The target is a membrane protein from Streptomyces, possibly a single domain of it.

Target sequence: MMLVGEVTAAVTAERDRGPKLRGYAAAGIPFHLLIDRERNQAVLHSLPAGERYTRKVEVDISQPLSLPEPLGFDLDTSEF

Starting minibinder: NKYNFYNMLILIDLKNKKAKVIFKLKNGIKEKKYKDIKIKSEEEAIKFGEELAKENGMDDAYIFIN

In silico complex, binder last:
Amino acid sequence: MMLVGEVTAAVTAERDRGPKLRGYAAAGIPFHLLIDRERNQAVLHSLPAGERYTRKVEVDISQPLSLPEPLGFDLDTSEF
Amino acid sequence: NKYNFYNMLILIDLKNKKAKVIFKLKNGIKEKKYKDIKIKSEEEAIKFGEELAKENGMDDAYIFIN
């Protein structure tokens, strides 16, 4: 599996931003997509090393999120 | 009308039993929507996405689960 992700809810948002994200990085999942509804952002994490992702790209929801190769297209975030 | 897919992103909505697949073409994207999918868990969603990637000739799966 090359990408995982989730949409936050207020109750679970800190878990999604912290322990869950670290777990995916430690498992070596190349991409993590977070739709953070509480912060109104779409966040792509990549380049896992240990328990952290070393690259982050974020946009406000409704703005296109550029997905790097090998996906190589802009994701429409408006409908999250 | 021959498509050469370079990659695909699979978006699965468990609550509403829907999926959307975004195919990367040489120049642009194509979307395909699925409804009434019989998926009840994250594990089943992953299996669905991996099987769909395989059916479309892809070795790797890019799956987002809502």

All structures and outcomes here are computed predictions, with no affinity measurements behind them.

## Step 1

The binder receives Leu9Lys + Tyr62Met + Asn66Leu. In the starting design, the first parent, Leu9 on strand 1 touches target Leu3 and Phe73, and terminal Asn66 touches target Val7. Tyr62 on strand 4 spans target Met2, Leu3, Phe31, Pro70 and Leu71.

Predicted affinity falls. In a shifted pose, Lys9 forms a salt bridge with target Glu79, Met62 meets target Leu3 and Phe73, and Leu66 makes little contact. The charge pair probably cannot repay the lost nonpolar packing.

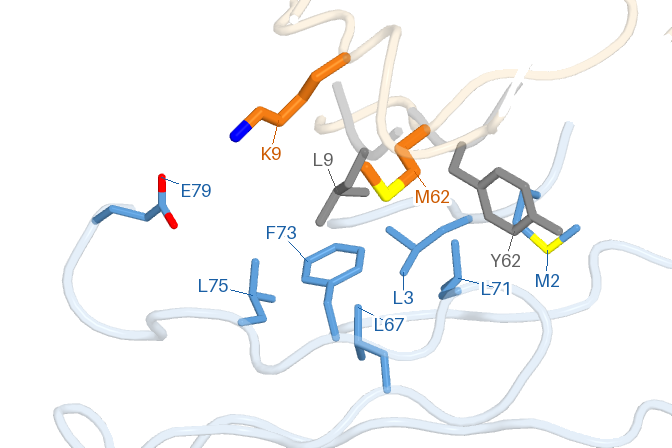
Tyr62Met and Leu9Lys near target Leu3, Phe73 and Glu79, with old side chains gray, new ones orange and target residues blue. The close-ups each come from a single predicted structure, whose polar contacts are dashed; a bond that most other predictions lack is treated as absent in the text.

## Step 2

Next comes Met8Arg + Ile29Tyr + Phe64Asp. Met8 grazes target Leu71, Ile29 on strand 3 rests against target Phe73, and Phe64 on strand 4 sits among target Gly5, Glu6, Val7, Leu33, Ile35 and Phe80.

The variant ranks far lower, and no reliable complex emerges. Placing a carboxylate in that largely hydrophobic site is a likely cost, though the other mutations may contribute.

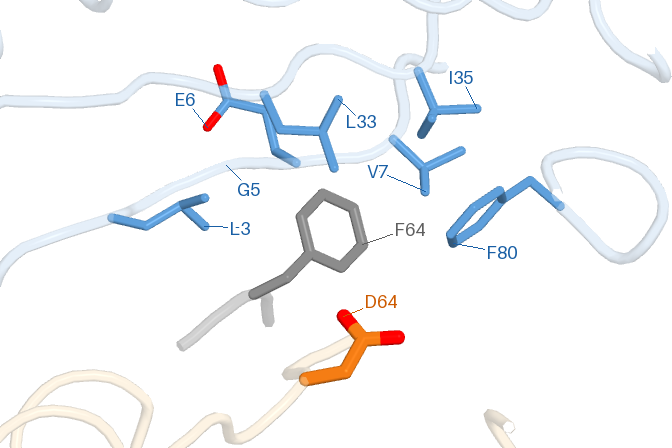
Phe64Asp overlaid on the parent's pose, near target Val7, Leu33, Ile35 and Phe80.

## Step 3

Asn7Ile + Asp60Asn + Ile65Leu alters strand 1, a loop and strand 4. Asn7 lies against target Pro70 and Leu71, Asp60 touches target Met2, and Ile65 brushes target Gly5 and Glu6.

This design underperforms badly in silico and cannot be placed with confidence. Branched isoleucine may fit poorly at position 7, but there are no contacts to confirm this.

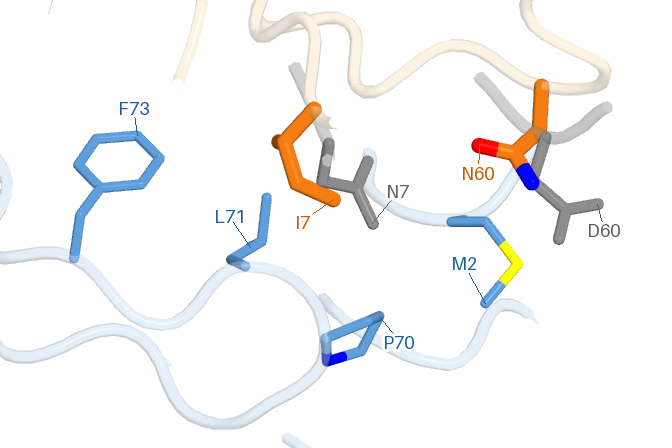
Asn7Ile and Asp60Asn with target Met2, Pro70 and Leu71.

## Step 4

In Ile22Leu + Asp60Leu + Phe64Met, the strand 2 residue touching target Phe73 changes, along with the loop contact to target Met2 and the ring beside target Leu33.

The result is a poorer predicted binder. Leu22 keeps its partner, Leu60 only skims target Met1, and Met64 loses target Val7 and Ile35. A flexible chain may fill this site less fully than a ring does.

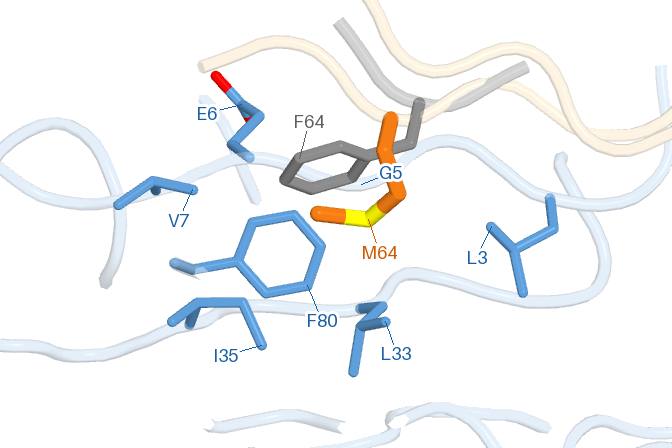
Phe64Met among target Val7, Leu33, Ile35 and Phe80.

## Step 5

Asn7Ala + Ile39Pro + Asp59Lys trims the side chain facing target Pro70 and Leu71 and changes two loop residues that lack lasting target contacts.

Predicted affinity rises, and this design becomes the parent. Ala7 keeps both partners, while Pro39 and Lys59 stay off the interface. Binder Lys24 trades target Gly72 for Leu71, and binder Glu42 gains a salt bridge to target Lys20, although it also nears the like-charged target Glu6. A methyl group plausibly suits the nonpolar patch better than an amide, but the loop mutations could matter too.

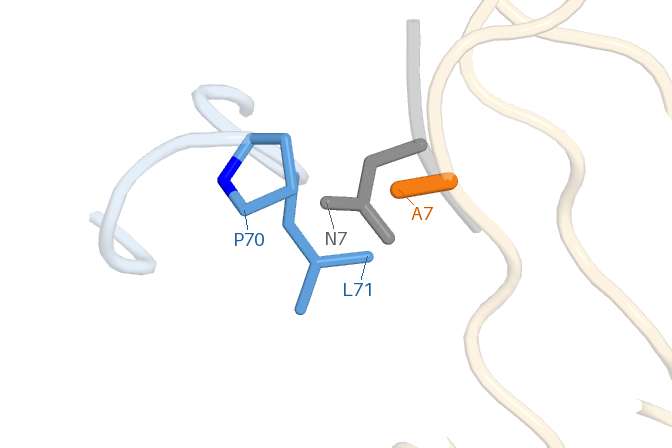
Asn7Ala beside target Pro70 and Leu71.

## Step 6

The new parent takes Leu9Val + Asp60Phe + Phe64Glu. Leu9 contacts target Phe73, Asp60 contacts target Met2, and Phe64 still occupies the site around target Leu33.

The variant is expected to be a much weaker binder, with no dependable pose. As in step 2, an acid replacing the ring at position 64 is a reasonable suspect.

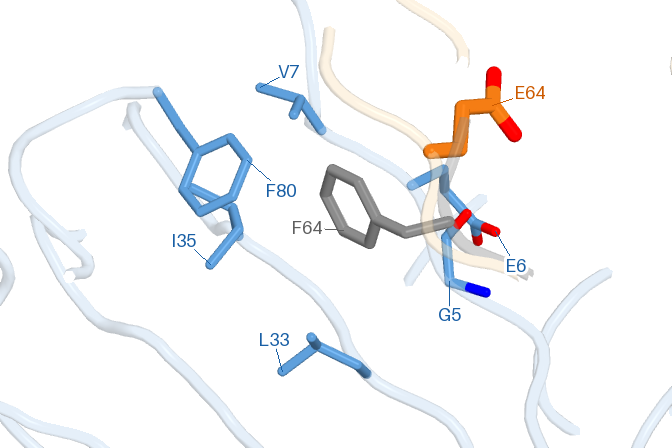
Phe64Glu overlaid on the parent's pose, near target Glu6, Leu33 and Phe80.

## Step 7

Glu42Trp + Ile65Lys involves the helix and strand 4. Glu42 pairs with target Lys20, hydrogen-bonds to target Tyr24 and lies near target Glu6. Ile65 shares a backbone hydrogen bond with target Gly5.

The pair ranks lower than the parent. Trp42 touches target Val4 and still bonds to target Tyr24, and Lys65 keeps the backbone bond. Losing the salt bridge, or the strand-favoring isoleucine, may outweigh the added packing.

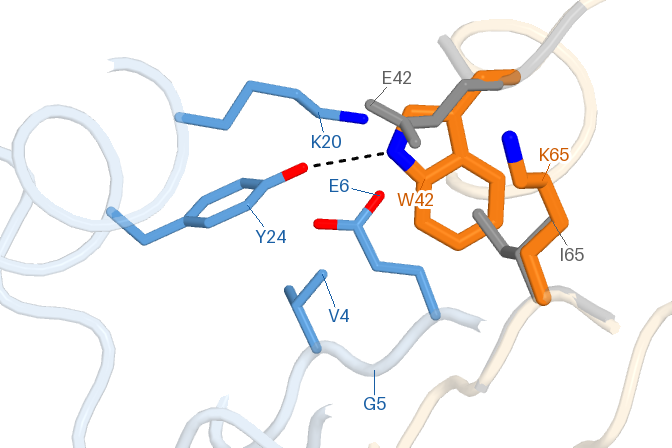
Glu42Trp and Ile65Lys with target Val4, Gly5, Lys20 and Tyr24.

## Step 8

Lys24Trp + Ala61Tyr + Tyr62Trp introduces three large aromatics. Lys24 on strand 2 touches target Leu71, Ala61 pairs with the backbone of target Met2 and Leu3, and Tyr62 covers target Met2, Leu3, Pro70 and Leu71.

Predicted affinity drops sharply, and the binder's placement becomes uncertain. The added bulk may crowd the closely paired strands.

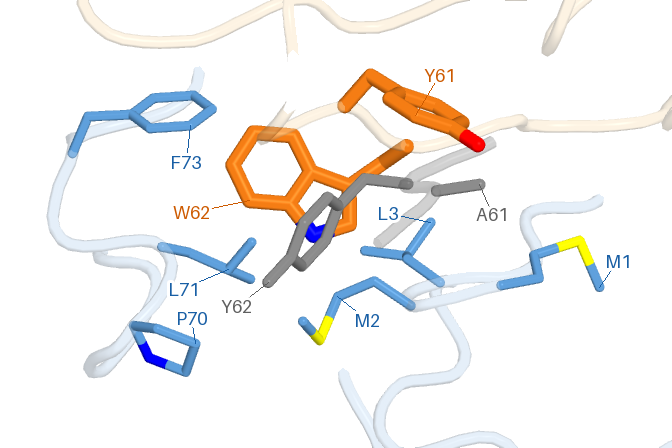
Tyr62Trp and Ala61Tyr near target Met2, Leu3, Pro70 and Leu71.

## Step 9

Ala61Val + Phe64Gln stays within strand 4, where Ala61 bonds to target Met2 and Leu3 and Phe64 reaches from target Gly5 to Phe80.

The variant underperforms in silico. Val61 bonds to the backbone of target Met1 instead, Gln64 retains only target Gly5 and Leu33, and binder Glu42 loses its salt bridge. A polar amide seems a poor substitute for the ring, although valine may also disturb the pairing.

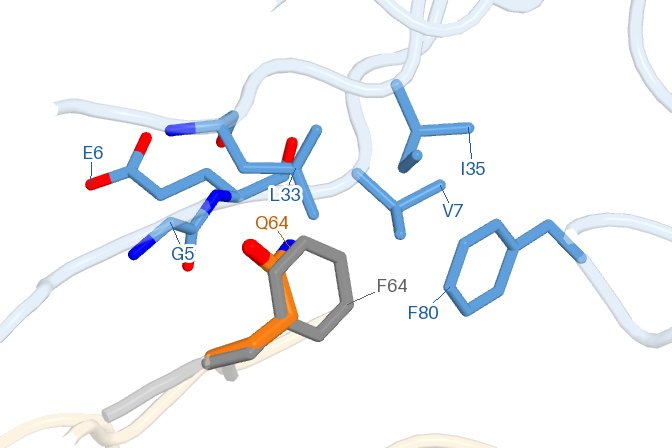
Phe64Gln among target Gly5, Leu33, Ile35 and Phe80.

## Step 10

Phe5Ile + Ser41Thr changes two binder loop residues, neither in steady contact with the target.

This design outperforms the parent in silico and replaces it. The new side chains also stay clear of the target, while binder Lys24 gains a hydrogen bond to the backbone of target Leu71. The contacts offer no direct explanation.

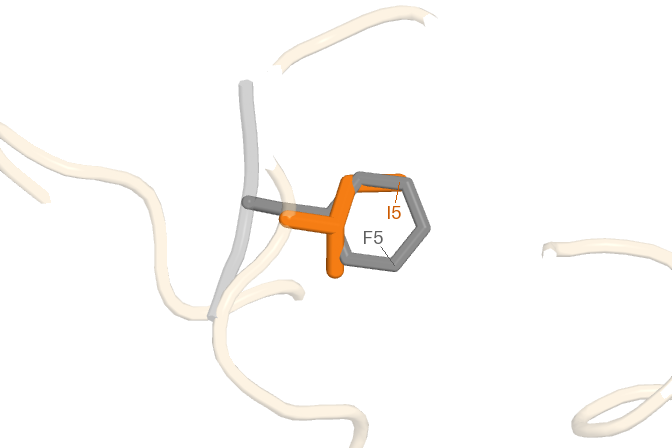
Phe5Ile, with no target residue close enough to draw.

## Step 11

With Ile29Val + Asn56Tyr + Asp60Pro, the changes fall on the strand 3 contact with target Phe73, a helix residue outside the interface, and the loop residue touching target Met2.

The outcome is a better predicted binder, which becomes the parent. Val29 keeps its partner, Tyr56 makes no lasting contact, and Pro60 grazes target Met1. The pose shifts: binder Tyr62 now pairs with the backbone of target Leu3 and Gly5, and binder Ile63 faces target Leu33. Proline restricts the backbone just before strand 4 and may favor this alignment, but its effect is not isolated.

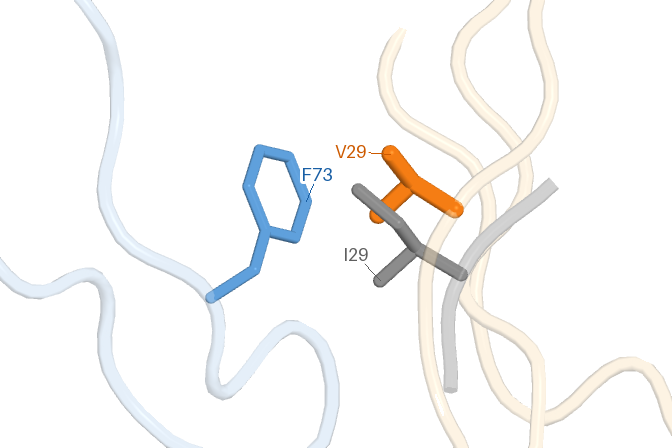
Ile29Val beside target Phe73.

## Step 12

Ile22Tyr + Tyr62Ile + Ile63Thr follows. Ile22 touches target Phe73, the Tyr62 side chain lies on target Met1, and Ile63 presses against target Gly5 and Leu33.

The design ranks far lower. Tyr22 adds a hydrogen bond to target Glu79, and Ile62 preserves the old contacts. Thr63 bonds to the backbone of target Gly5 but loses target Leu33, and the binder's Glu42 salt bridge disappears. The new hydrogen bonds apparently do not offset these losses.

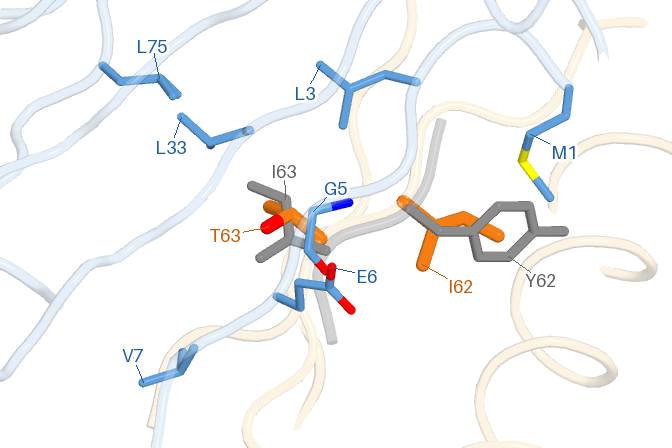
Tyr62Ile and Ile63Thr with target Met1, Leu3, Gly5 and Leu33.

## Step 13

Ala7Gln + Pro39Ile enlarges the residue against target Pro70 and Leu71 and restores the original isoleucine in a noncontacting loop.

Predicted affinity falls steeply. Gln7 keeps both partners, bonds to the backbone of target Pro70 and reaches target Phe73, while Ile39 stays off the interface. However, binder Lys24, Val29 and Ile65 lose target Leu71, Phe73 and Val7, respectively. Glutamine may displace its neighbors, and removing the proline may also cost something.

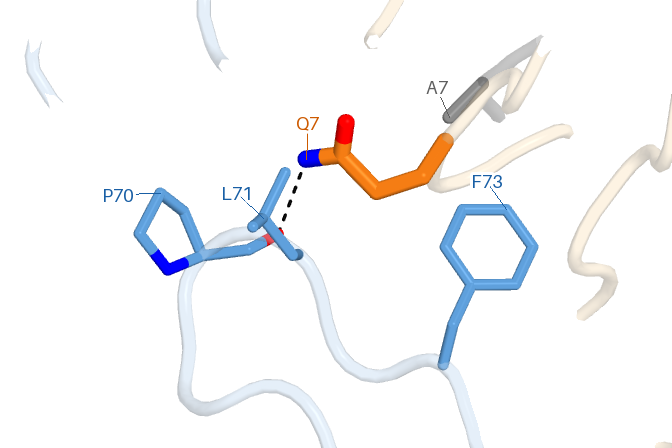
Ala7Gln near target Pro70, Leu71 and Phe73.

## Step 14

Tyr6Val + Ala7Met + Lys24Met surrounds one target loop. Tyr6 brushes target Pro70, Lys24 touches target Leu71, and Ala7 touches both.

A far poorer predicted binder results, without a trustworthy pose. This again fits limited room at position 7, though the other mutations cloud the inference.

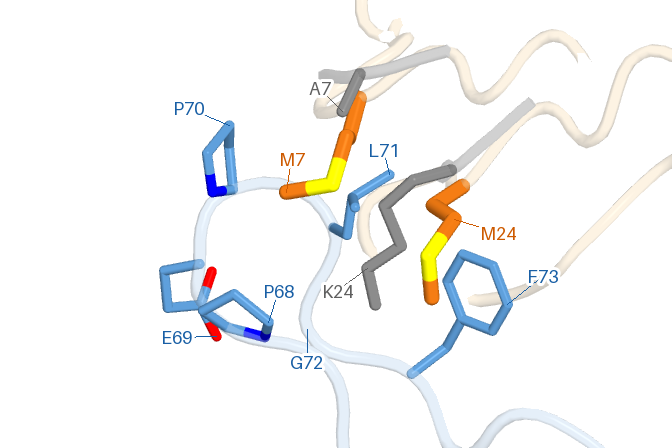
Lys24Met and Ala7Met overlaid on the parent's pose, near target Pro70, Leu71 and Phe73.

## Step 15

Ile5Phe + Asn27Asp + Val29Ile restores two starting residues and adds an acid to a loop. Of the three old residues, only Val29 steadily contacts the target, at its Phe73.

The variant is expected to bind more weakly. Ile29 holds the same contact and neither loop residue gains one, so the interface leaves this result unexplained.

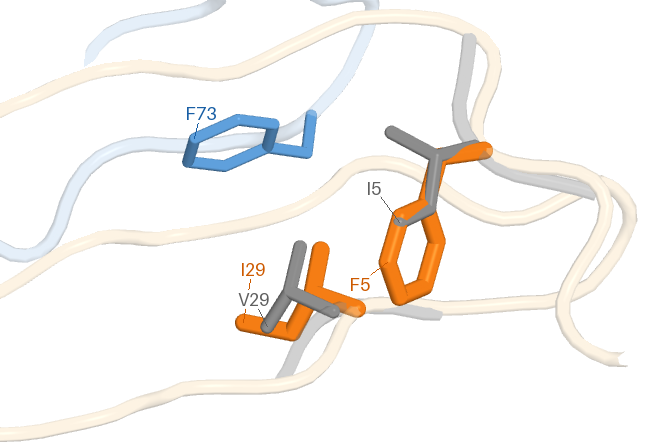
Val29Ile and Ile5Phe, shown with target Phe73.

## Step 16

In Leu9Phe + Pro60Phe + Ile63Gln, three nonpolar residues change. Leu9 lightly touches target Leu67, Leu71, Phe73 and Leu75, Pro60 skims target Met1, and Ile63 sits on target Gly5 and Leu33.

The design greatly underperforms in silico, and no convincing complex forms. A polar residue at position 63 may be costly, as in step 12, and the new rings could add crowding.

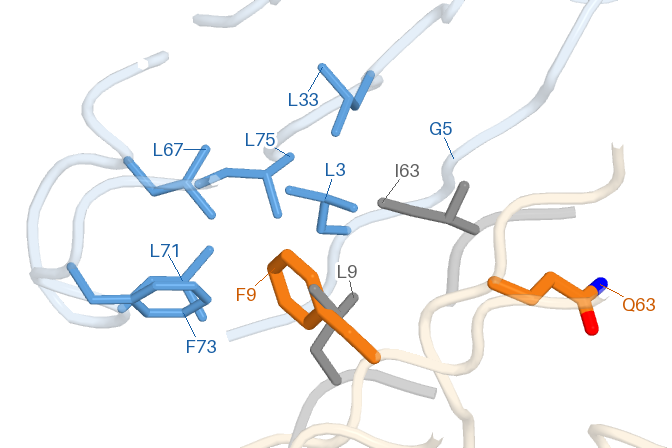
Ile63Gln and Leu9Phe near target Gly5, Leu33, Leu71 and Phe73.

## What the predictions favor

The best design comes from step 11 and ranks far above the start, with a confidently predicted interface. It carries Phe5Ile + Asn7Ala + Ile29Val + Ile39Pro + Ser41Thr + Asn56Tyr + Asp59Lys + Asp60Pro.

Final sequence: NKYNIYAMLILIDLKNKKAKVIFKLKNGVKEKKYKDIKPKTEEEAIKFGEELAKEYGMKPAYIFIN

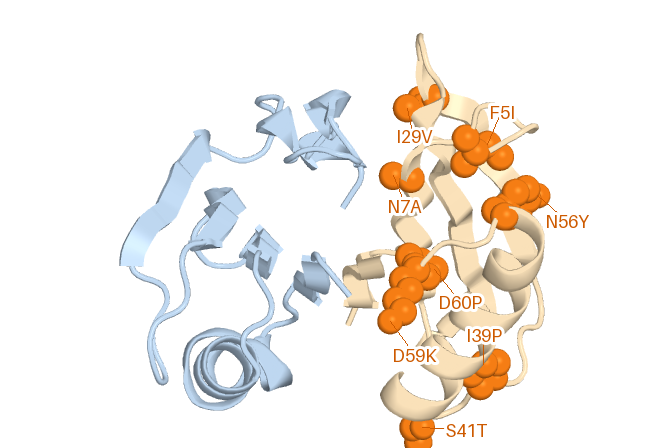
The final complex, with the target pale blue, the binder pale orange and side chains that differ from the start as orange spheres.

The predictions favor a binder whose residues 62 to 66 pair backbone to backbone with target Leu3, Gly5 and Val7. Hydrophobic side chains support this pairing: Tyr62 on target Met1, Ile63 on target Leu33, Phe64 now on target Val4, and Ile65 on target Val7 and Phe80.

Against target Pro70, Leu71 and Phe73, the preferred binder has a small Ala7, a long Lys24, and aliphatic Ile22 and Val29. Salt bridges join binder Glu42 to target Lys20 and binder Lys20 to target Glu79.

Because mutations come in groups, single-position lessons remain tentative. Still, the predictions argue against polar side chains at binder positions 63 and 64, bulk at 7 and 61, and trading hydrophobic packing for extra polar contacts.